# Side-chain swaps in a minibinder against a thioredoxin domain-containing protein

The target was a thioredoxin domain-containing protein from Bacillota.

Target sequence: MTTFLGNPVTLEGEMLKVGDQMPDFEVVTTDLEPFHPMEEKGKKIILAVPSVDTGVCNLELEKFMEYVKGYDDIQVISVSMDLPFALNRWCQAHKGNVLTTSDYKDHDFAKKTGTRMSENGLLARIVFVTDQDGKLTYVEYVDEVGNEPHYDQVLKAAGI

Starting binder sequence: SLVAREIDRLLLELARAVDNGDTRTARRAARQLRRLSRGFSRADLEHFKRVQRRLVRQSKRPALFRRYLFYVMPDYI

This is the structural model for those sequences.
Amino acid sequence: MTTFLGNPVTLEGEMLKVGDQMPDFEVVTTDLEPFHPMEEKGKKIILAVPSVDTGVCNLELEKFMEYVKGYDDIQVISVSMDLPFALNRWCQAHKGNVLTTSDYKDHDFAKKTGTRMSENGLLARIVFVTDQDGKLTYVEYVDEVGNEPHYDQVLKAAGI
Amino acid sequence: SLVAREIDRLLLELARAVDNGDTRTARRAARQLRRLSRGFSRADLEHFKRVQRRLVRQSKRPALFRRYLFYVMPDYI
Repeated sequence: MTTFLGNPVTLEGEMLKVGDQMPDFEVVTTDLEPFHPMEEKGKKIILAVPSVDTGVCNLELEKFMEYVKGYDDIQVISVSMDLPFALNRWCQAHKGNVLTTSDYKDHDFAKKTGTRMSENGLLARIVFVTDQDGKLTYVEYVDEVGNEPHYDQVLKAAGI
Repeated sequence: SLVAREIDRLLLELARAVDNGDTRTARRAARQLRRLSRGFSRADLEHFKRVQRRLVRQSKRPALFRRYLFYVMPDYI
């Protein structure tokens, strides 16, 4: 049961689980281009966050940028409802190996992953880790949206 | 504490304004809460969480009240 400030929120759709194939999904890059992350092979950490402009999301992304230093075989991708313009400004202020993407246009990521809060329209806080073939090896729908994910468990699943 | 009393006052003002459809007062209270939240101690945050949960349960317009809480707490999302 997902909460924000202890108040229940509803995630629309079906949650994914370990062992599922991560679905093909389309997001929008900071260059306004459609992008399908799962068309590329390789281990991935996929981070659904409410917005890069909020404190916990910003801290989470900064921590993952630090944790993946030296692991060139792991791609870190964030997904939020932020417009690509806001993501571009965030990327100019932050240096690191996190690819920020937007689900604003078609909500394709949200629909396929059960990550969007119906109450406010934003994504909740979720971490997916995939193997090289896109199979989910870690899934965490964070119980309280304001809490950080279990970094130690995520990193273990990613081989860090 | 003085911060805890201010939390109580502003959250109640926000909740009442939302219930009454008083958008101007609701926005003003929310902006004041947002400024106050930047200085929350851990105890202040826990007090805020407890009080707003009660007010959500009592609210006539809980969906709208909760949207203001997202505005109030950007440092904690």

Every structure and binding outcome described here was computed, and none was measured in an experiment.

## D75M

Predicted affinity fell with D75M relative to the parent, meaning the best design so far, here the starting binder. Asp75, in the binder's C-terminal loop, had only grazed the target's Gly55 and Val56. With methionine there, the binder could not be placed reliably, so no particular contact could be blamed. The swap was dropped.

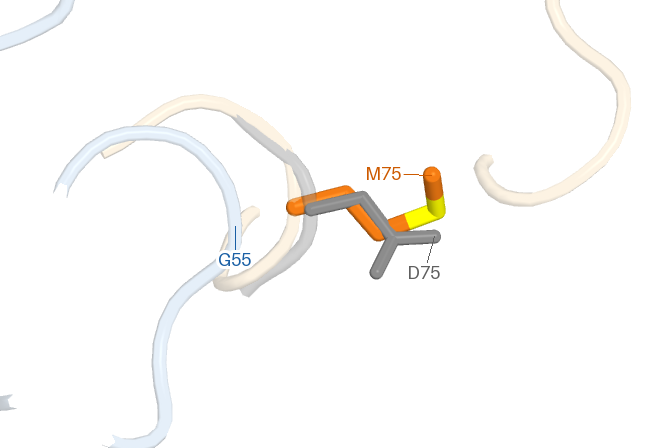
D75M beside the target's Gly55, with the old side chain in gray, the new one in orange and target residues in blue. Throughout, dashed lines are the polar contacts of just the one model drawn; only those that persist from model to model count as bonds in the text.

## D75V

D75V left predicted affinity about level. Valine made no consistent contact with the target, and the binder adopted a different pose. The aspartate's charge therefore seemed dispensable, although the altered pose made this a loose comparison. The parent kept Asp75.

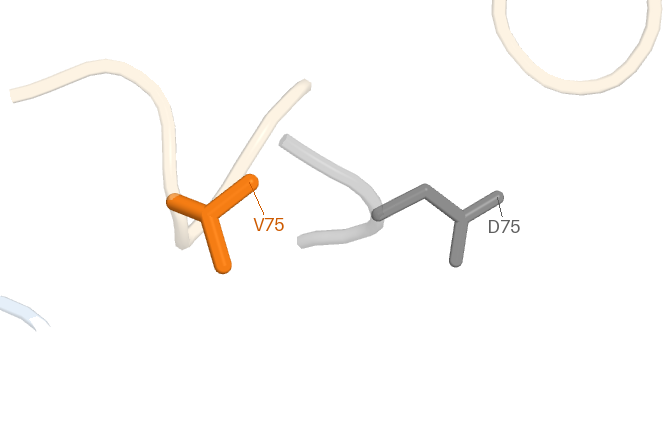
D75V, with the old binder laid onto the new pose and no target residue near enough to draw.

## L69E

With L69E, in the binder's fourth helix, predicted affinity fell. Leu69 had lain in light contact with the target's Phe4, Leu5 and Asn7, and the variant gave no trustworthy pose. A charge may have been poorly suited to this largely oily patch, but the new contacts could not be read. Leucine stayed.

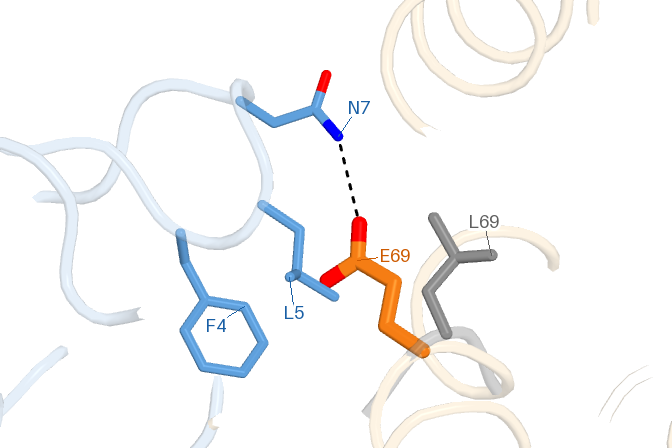
L69E with the target's Phe4, Leu5 and Asn7.

## F70I

The fourth-helix swap F70I made little difference to predicted affinity. Phe70 had rested against the target's Phe4, Met117, Asn120 and Leu122, whereas isoleucine reached only Phe4 and Asn120. The binder's Lys49 and Gln52 also stopped packing against target Leu5. A smaller hydrophobic side chain apparently sufficed, but it offered no gain and was not adopted.

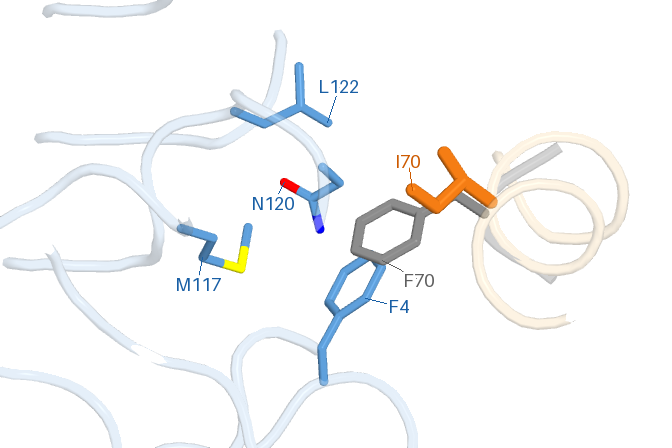
F70I among the target's Phe4, Met117, Asn120 and Leu122.

## R66I

R66I brought a large rise in predicted affinity. Arg66, on the fourth helix, had hydrogen-bonded to the backbone of the target's Asn7 and Pro8 and leaned against Asn7. Isoleucine kept only the packing. Meanwhile, the backbone of the binder's Ile77 gained a hydrogen bond to target Arg125 and lost one to Gly55.

Arginine is flexible and costly to strip of water, so a compact nonpolar side chain may have been worth more here than its hydrogen bonds. This variant became the parent.

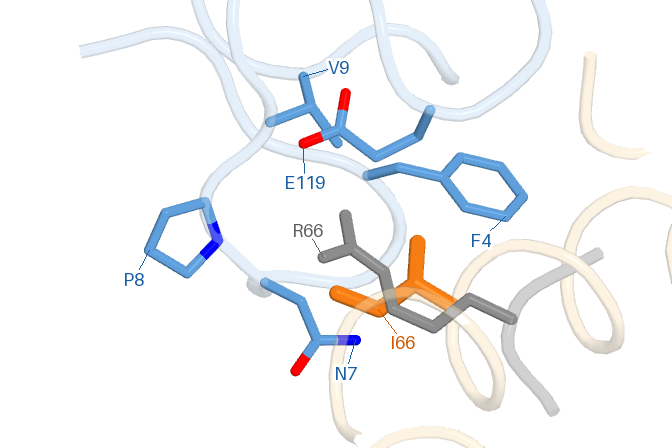
R66I with the target's Phe4, Asn7, Pro8, Val9 and Glu119.

## L69F

Predicted affinity dropped with L69F. The ring pressed against the target's Phe4 and Leu5, which leucine had only brushed. The binder's Met73 gained contact with Leu5, and its Phe70 traded Met117 for Leu122. However, binder Gln52 lost its packing against Leu5, and binder Ile77 its packing against Thr54. The extra bulk probably disturbed the surrounding fit, and the swap was discarded.

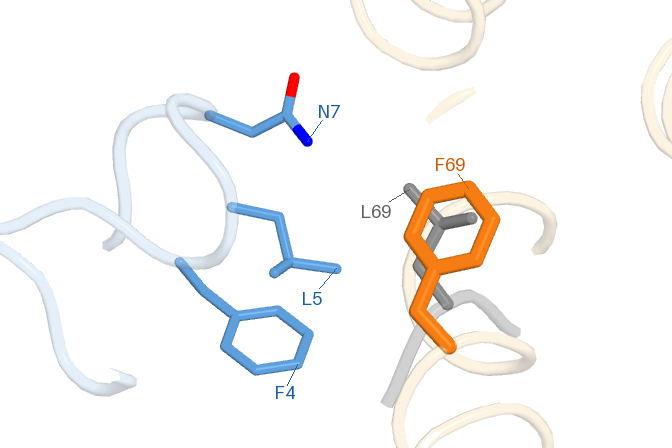
L69F next to the target's Phe4, Leu5 and Asn7.

## Q52F

Q52F, in the binder's third helix, lowered predicted affinity. Gln52 had lain against the target's Leu5 while hydrogen-bonding to its backbone and to Asn7. Phenylalanine, which cannot make those bonds, simply rested on Asn7.

The binder's Arg53 and Val56 lost their packing against Gly6 and Asn7, respectively, and its Ile77 lost a backbone bond to the target's Val56. New contacts from binder Leu69 and Met73 to Phe4 and Leu5 evidently did not compensate. Glutamine was retained.

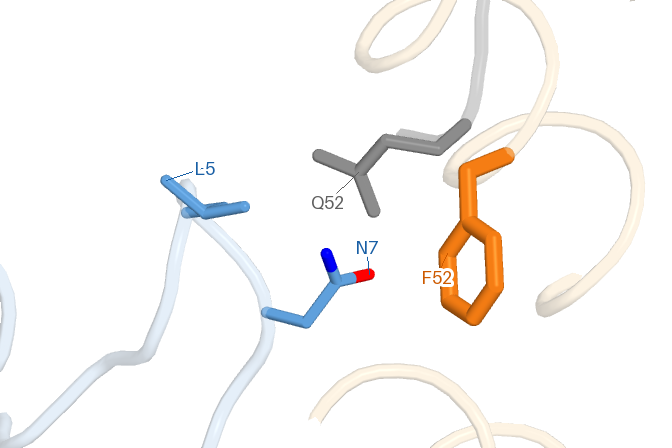
Q52F with the target's Leu5 and Asn7.

## R67D

Reversing a charge on the fourth helix with R67D made predicted affinity fall. Both side chains merely skimmed the target's Glu119, but the backbone of binder Ile77 lost its bond to target Arg125. Charges act over a distance, so replacing attraction to Glu119 with repulsion could have mattered even without close contact. The parent kept Arg67.

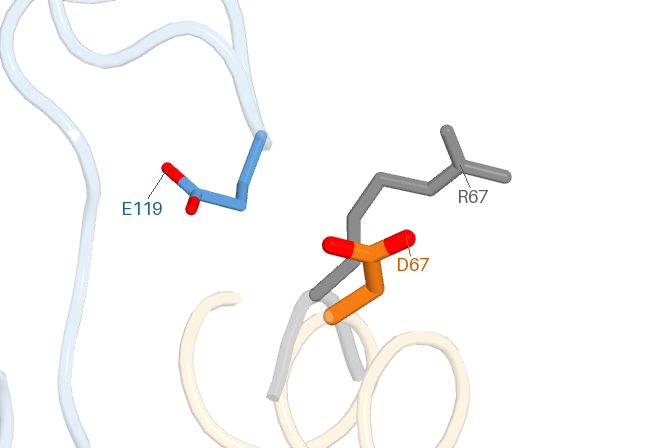
R67D near the target's Glu119.

## A63K

Predicted affinity rose with A63K. Ala63, on the fourth helix, had made no lasting contact with the target, while the longer lysine lay against target Glu119. Its reach and positive charge probably both suited this acidic neighbor, although the modelled contact was packing rather than a salt bridge. The new parent carried R66I and A63K.

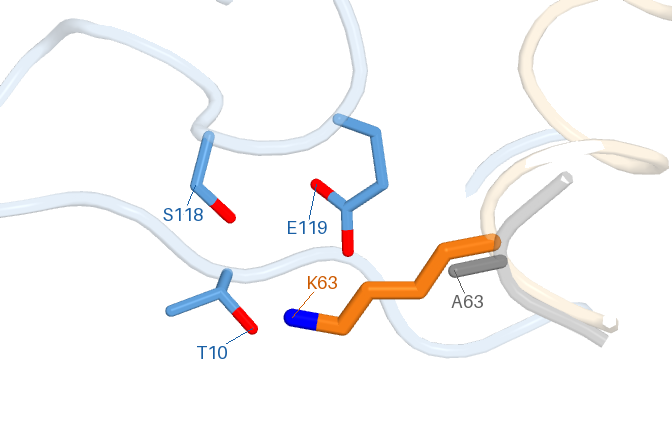
A63K with the target's Thr10, Ser118 and Glu119.

## R61K

R61K had no appreciable effect on predicted affinity. The position lay in the binder loop before the fourth helix, and neither side chain engaged the target consistently. The swap also preserved the positive charge, so there was little reason for a difference. It was not carried forward.

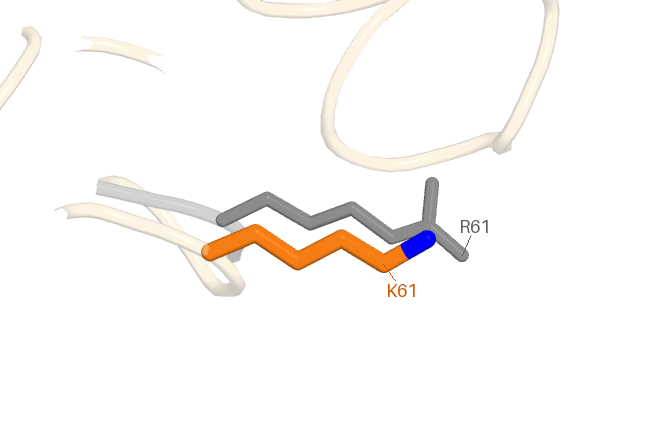
R61K, with no target residue close enough to show.

## G39N

Predicted affinity held steady with G39N, in the binder's second helix. Neither glycine nor asparagine formed a persistent contact with the target, so the added amide had no evident partner across the interface. The parent was unchanged.

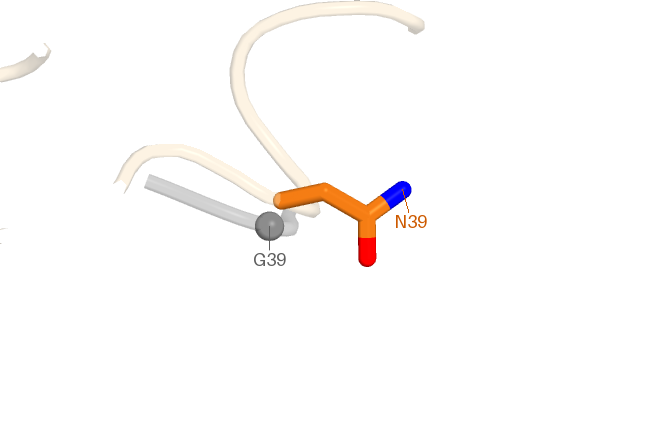
G39N, with no target residue within drawing range.

## Y76I

A fall in predicted affinity followed Y76I, in the binder's C-terminal loop. Tyr76 had lightly touched the target's Phe4, Val56 and Gly146, whereas isoleucine settled against Phe4 and Leu5. This firmer packing did not explain the decline. Tyrosine may have helped to shape the loop, and it stayed.

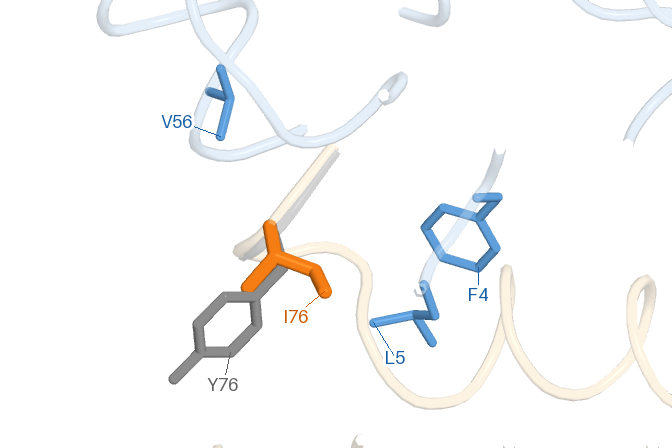
Y76I with the target's Phe4, Leu5 and Val56.

## F70E

F70E sent predicted affinity sharply down. In this parent, Phe70 lay against the target's Phe4, Met117 and Asn120. Glutamate still reached Phe4 and Asn120, and even hydrogen-bonded to the latter, but lost Met117. The binder's Lys63 and Arg67 also lost their packing against Glu119 and Asn120, respectively.

Isoleucine had earlier given up Met117 without a clear penalty. The likelier problem was therefore a negative charge in a hydrophobic site near target Glu119. The swap was rejected.

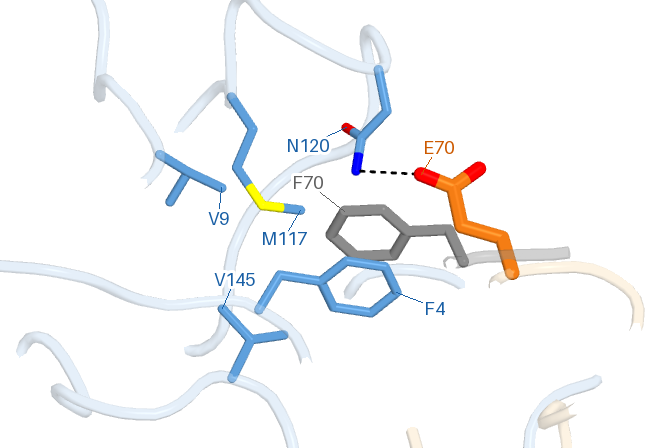
F70E among the target's Phe4, Val9, Met117, Asn120 and Val145.

## I77Y

At the binder's last residue, I77Y raised predicted affinity. Tyrosine preserved isoleucine's packing against the target's Phe4, Pro50 and Thr54 and extended it to Val145. Its backbone kept hydrogen bonds to the target's Thr54 and Val56, regained the one to Gly55, and lost those to Cys57 and Arg125. The larger ring plausibly filled this mostly nonpolar site better. I77Y joined R66I and A63K in the parent.

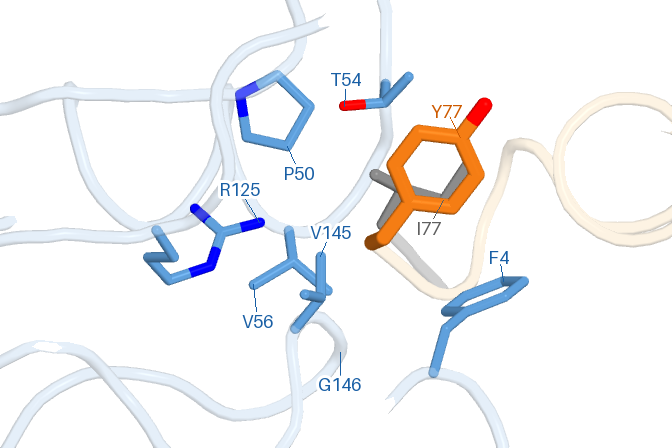
I77Y with the target's Phe4, Pro50, Thr54, Val56, Arg125, Val145 and Gly146.

## K63L

Predicted affinity declined with K63L. In the current parent, Lys63 both lay against the target's Glu119 and hydrogen-bonded to its Ser118. Leucine kept the packing but could supply neither the bond nor the charge. Together with the earlier gain over alanine, this suggested that lysine's charged tip contributed beyond its bulk. Lysine remained.

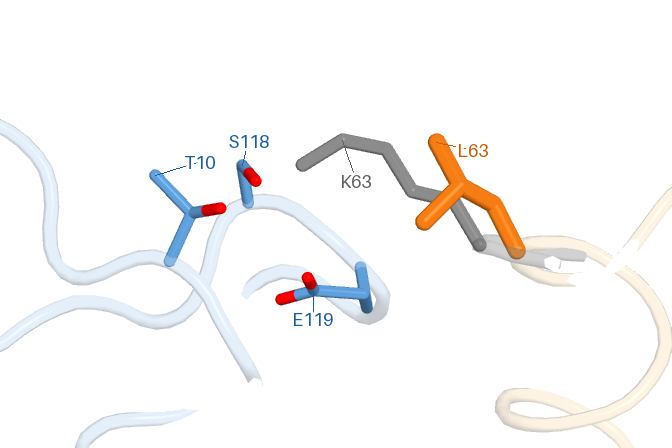
K63L beside the target's Thr10, Ser118 and Glu119.

## R53H

With R53H, on the third helix, predicted affinity was essentially unchanged. Histidine reproduced what arginine had done, resting against the target's Gly6 and hydrogen-bonding to its backbone. The position appeared to accept either hydrogen-bond donor, and the parent kept arginine.

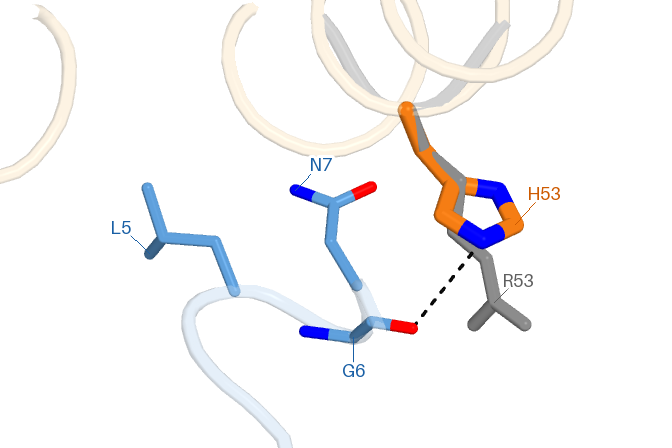
R53H with the target's Leu5, Gly6 and Asn7.

## M73L

M73L neither raised nor lowered predicted affinity appreciably. Met73, in the binder's C-terminal loop, had made glancing contact with the target's Phe4 and Leu5. Leucine sat more firmly against Leu5, as did the binder's Leu69. Exchanging similar hydrophobic side chains apparently changed too little to matter, and the swap was left out.

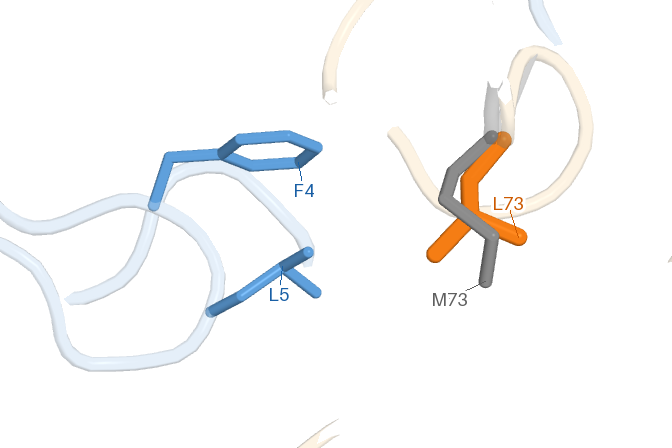
M73L near the target's Phe4 and Leu5.

## The final design

The best design combined R66I, A63K and I77Y. Its predicted affinity was far above that of the starting binder, and its interface was modelled with confidence.

Final binder sequence: SLVAREIDRLLLELARAVDNGDTRTARRAARQLRRLSRGFSRADLEHFKRVQRRLVRQSKRPKLFIRYLFYVMPDYY

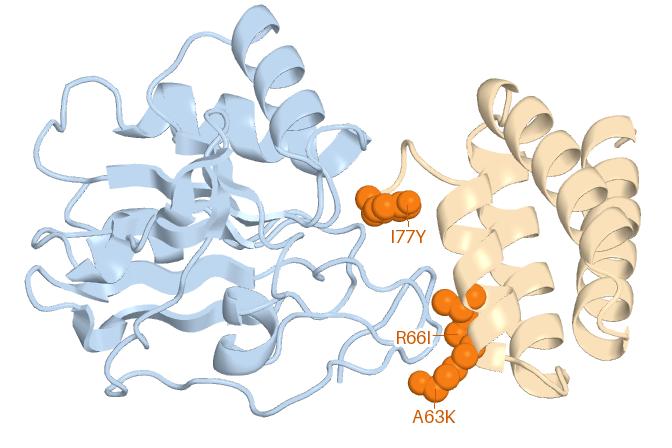
The whole final complex, with the target in pale blue, the binder in pale orange and the side chains that differ from the start as orange spheres.

## What the predictions favored for this target

Along the target's Phe4 to Asn7 loop, the predictions favored a mix of hydrogen bonding and close-fitting nonpolar groups. On the binder's third helix, Gln52 bonded to Leu5 and Asn7, arginine or histidine at 53 bonded to Gly6, and Val56 lay against Asn7. On the fourth helix, isoleucine at 66 gave the largest gain, and leucine at 69 outperformed both glutamate and phenylalanine. Position 70 suited a hydrophobic side chain, either phenylalanine or isoleucine.

Near the target's Ser118 and Glu119, positive charge was preferred, from the binder's Lys63 and Arg67. At the binder's tail, the predictions favored tyrosine at 77, against the target's Phe4, Pro50, Thr54 and Val145. The backbones of binder Pro74 and Tyr77 anchored this tail to the target's Thr54 to Val56 stretch.

The predictions argued against acidic residues at binder positions 67, 69 and especially 70, and against phenylalanine at 52, leucine at 63, methionine at 75 and isoleucine at 76. The swaps at 39 and 61, which did not engage the target, offered nothing. An added contact or hydrogen bond was not enough by itself: the favored side chains appeared to match their surroundings without unsettling their neighbors.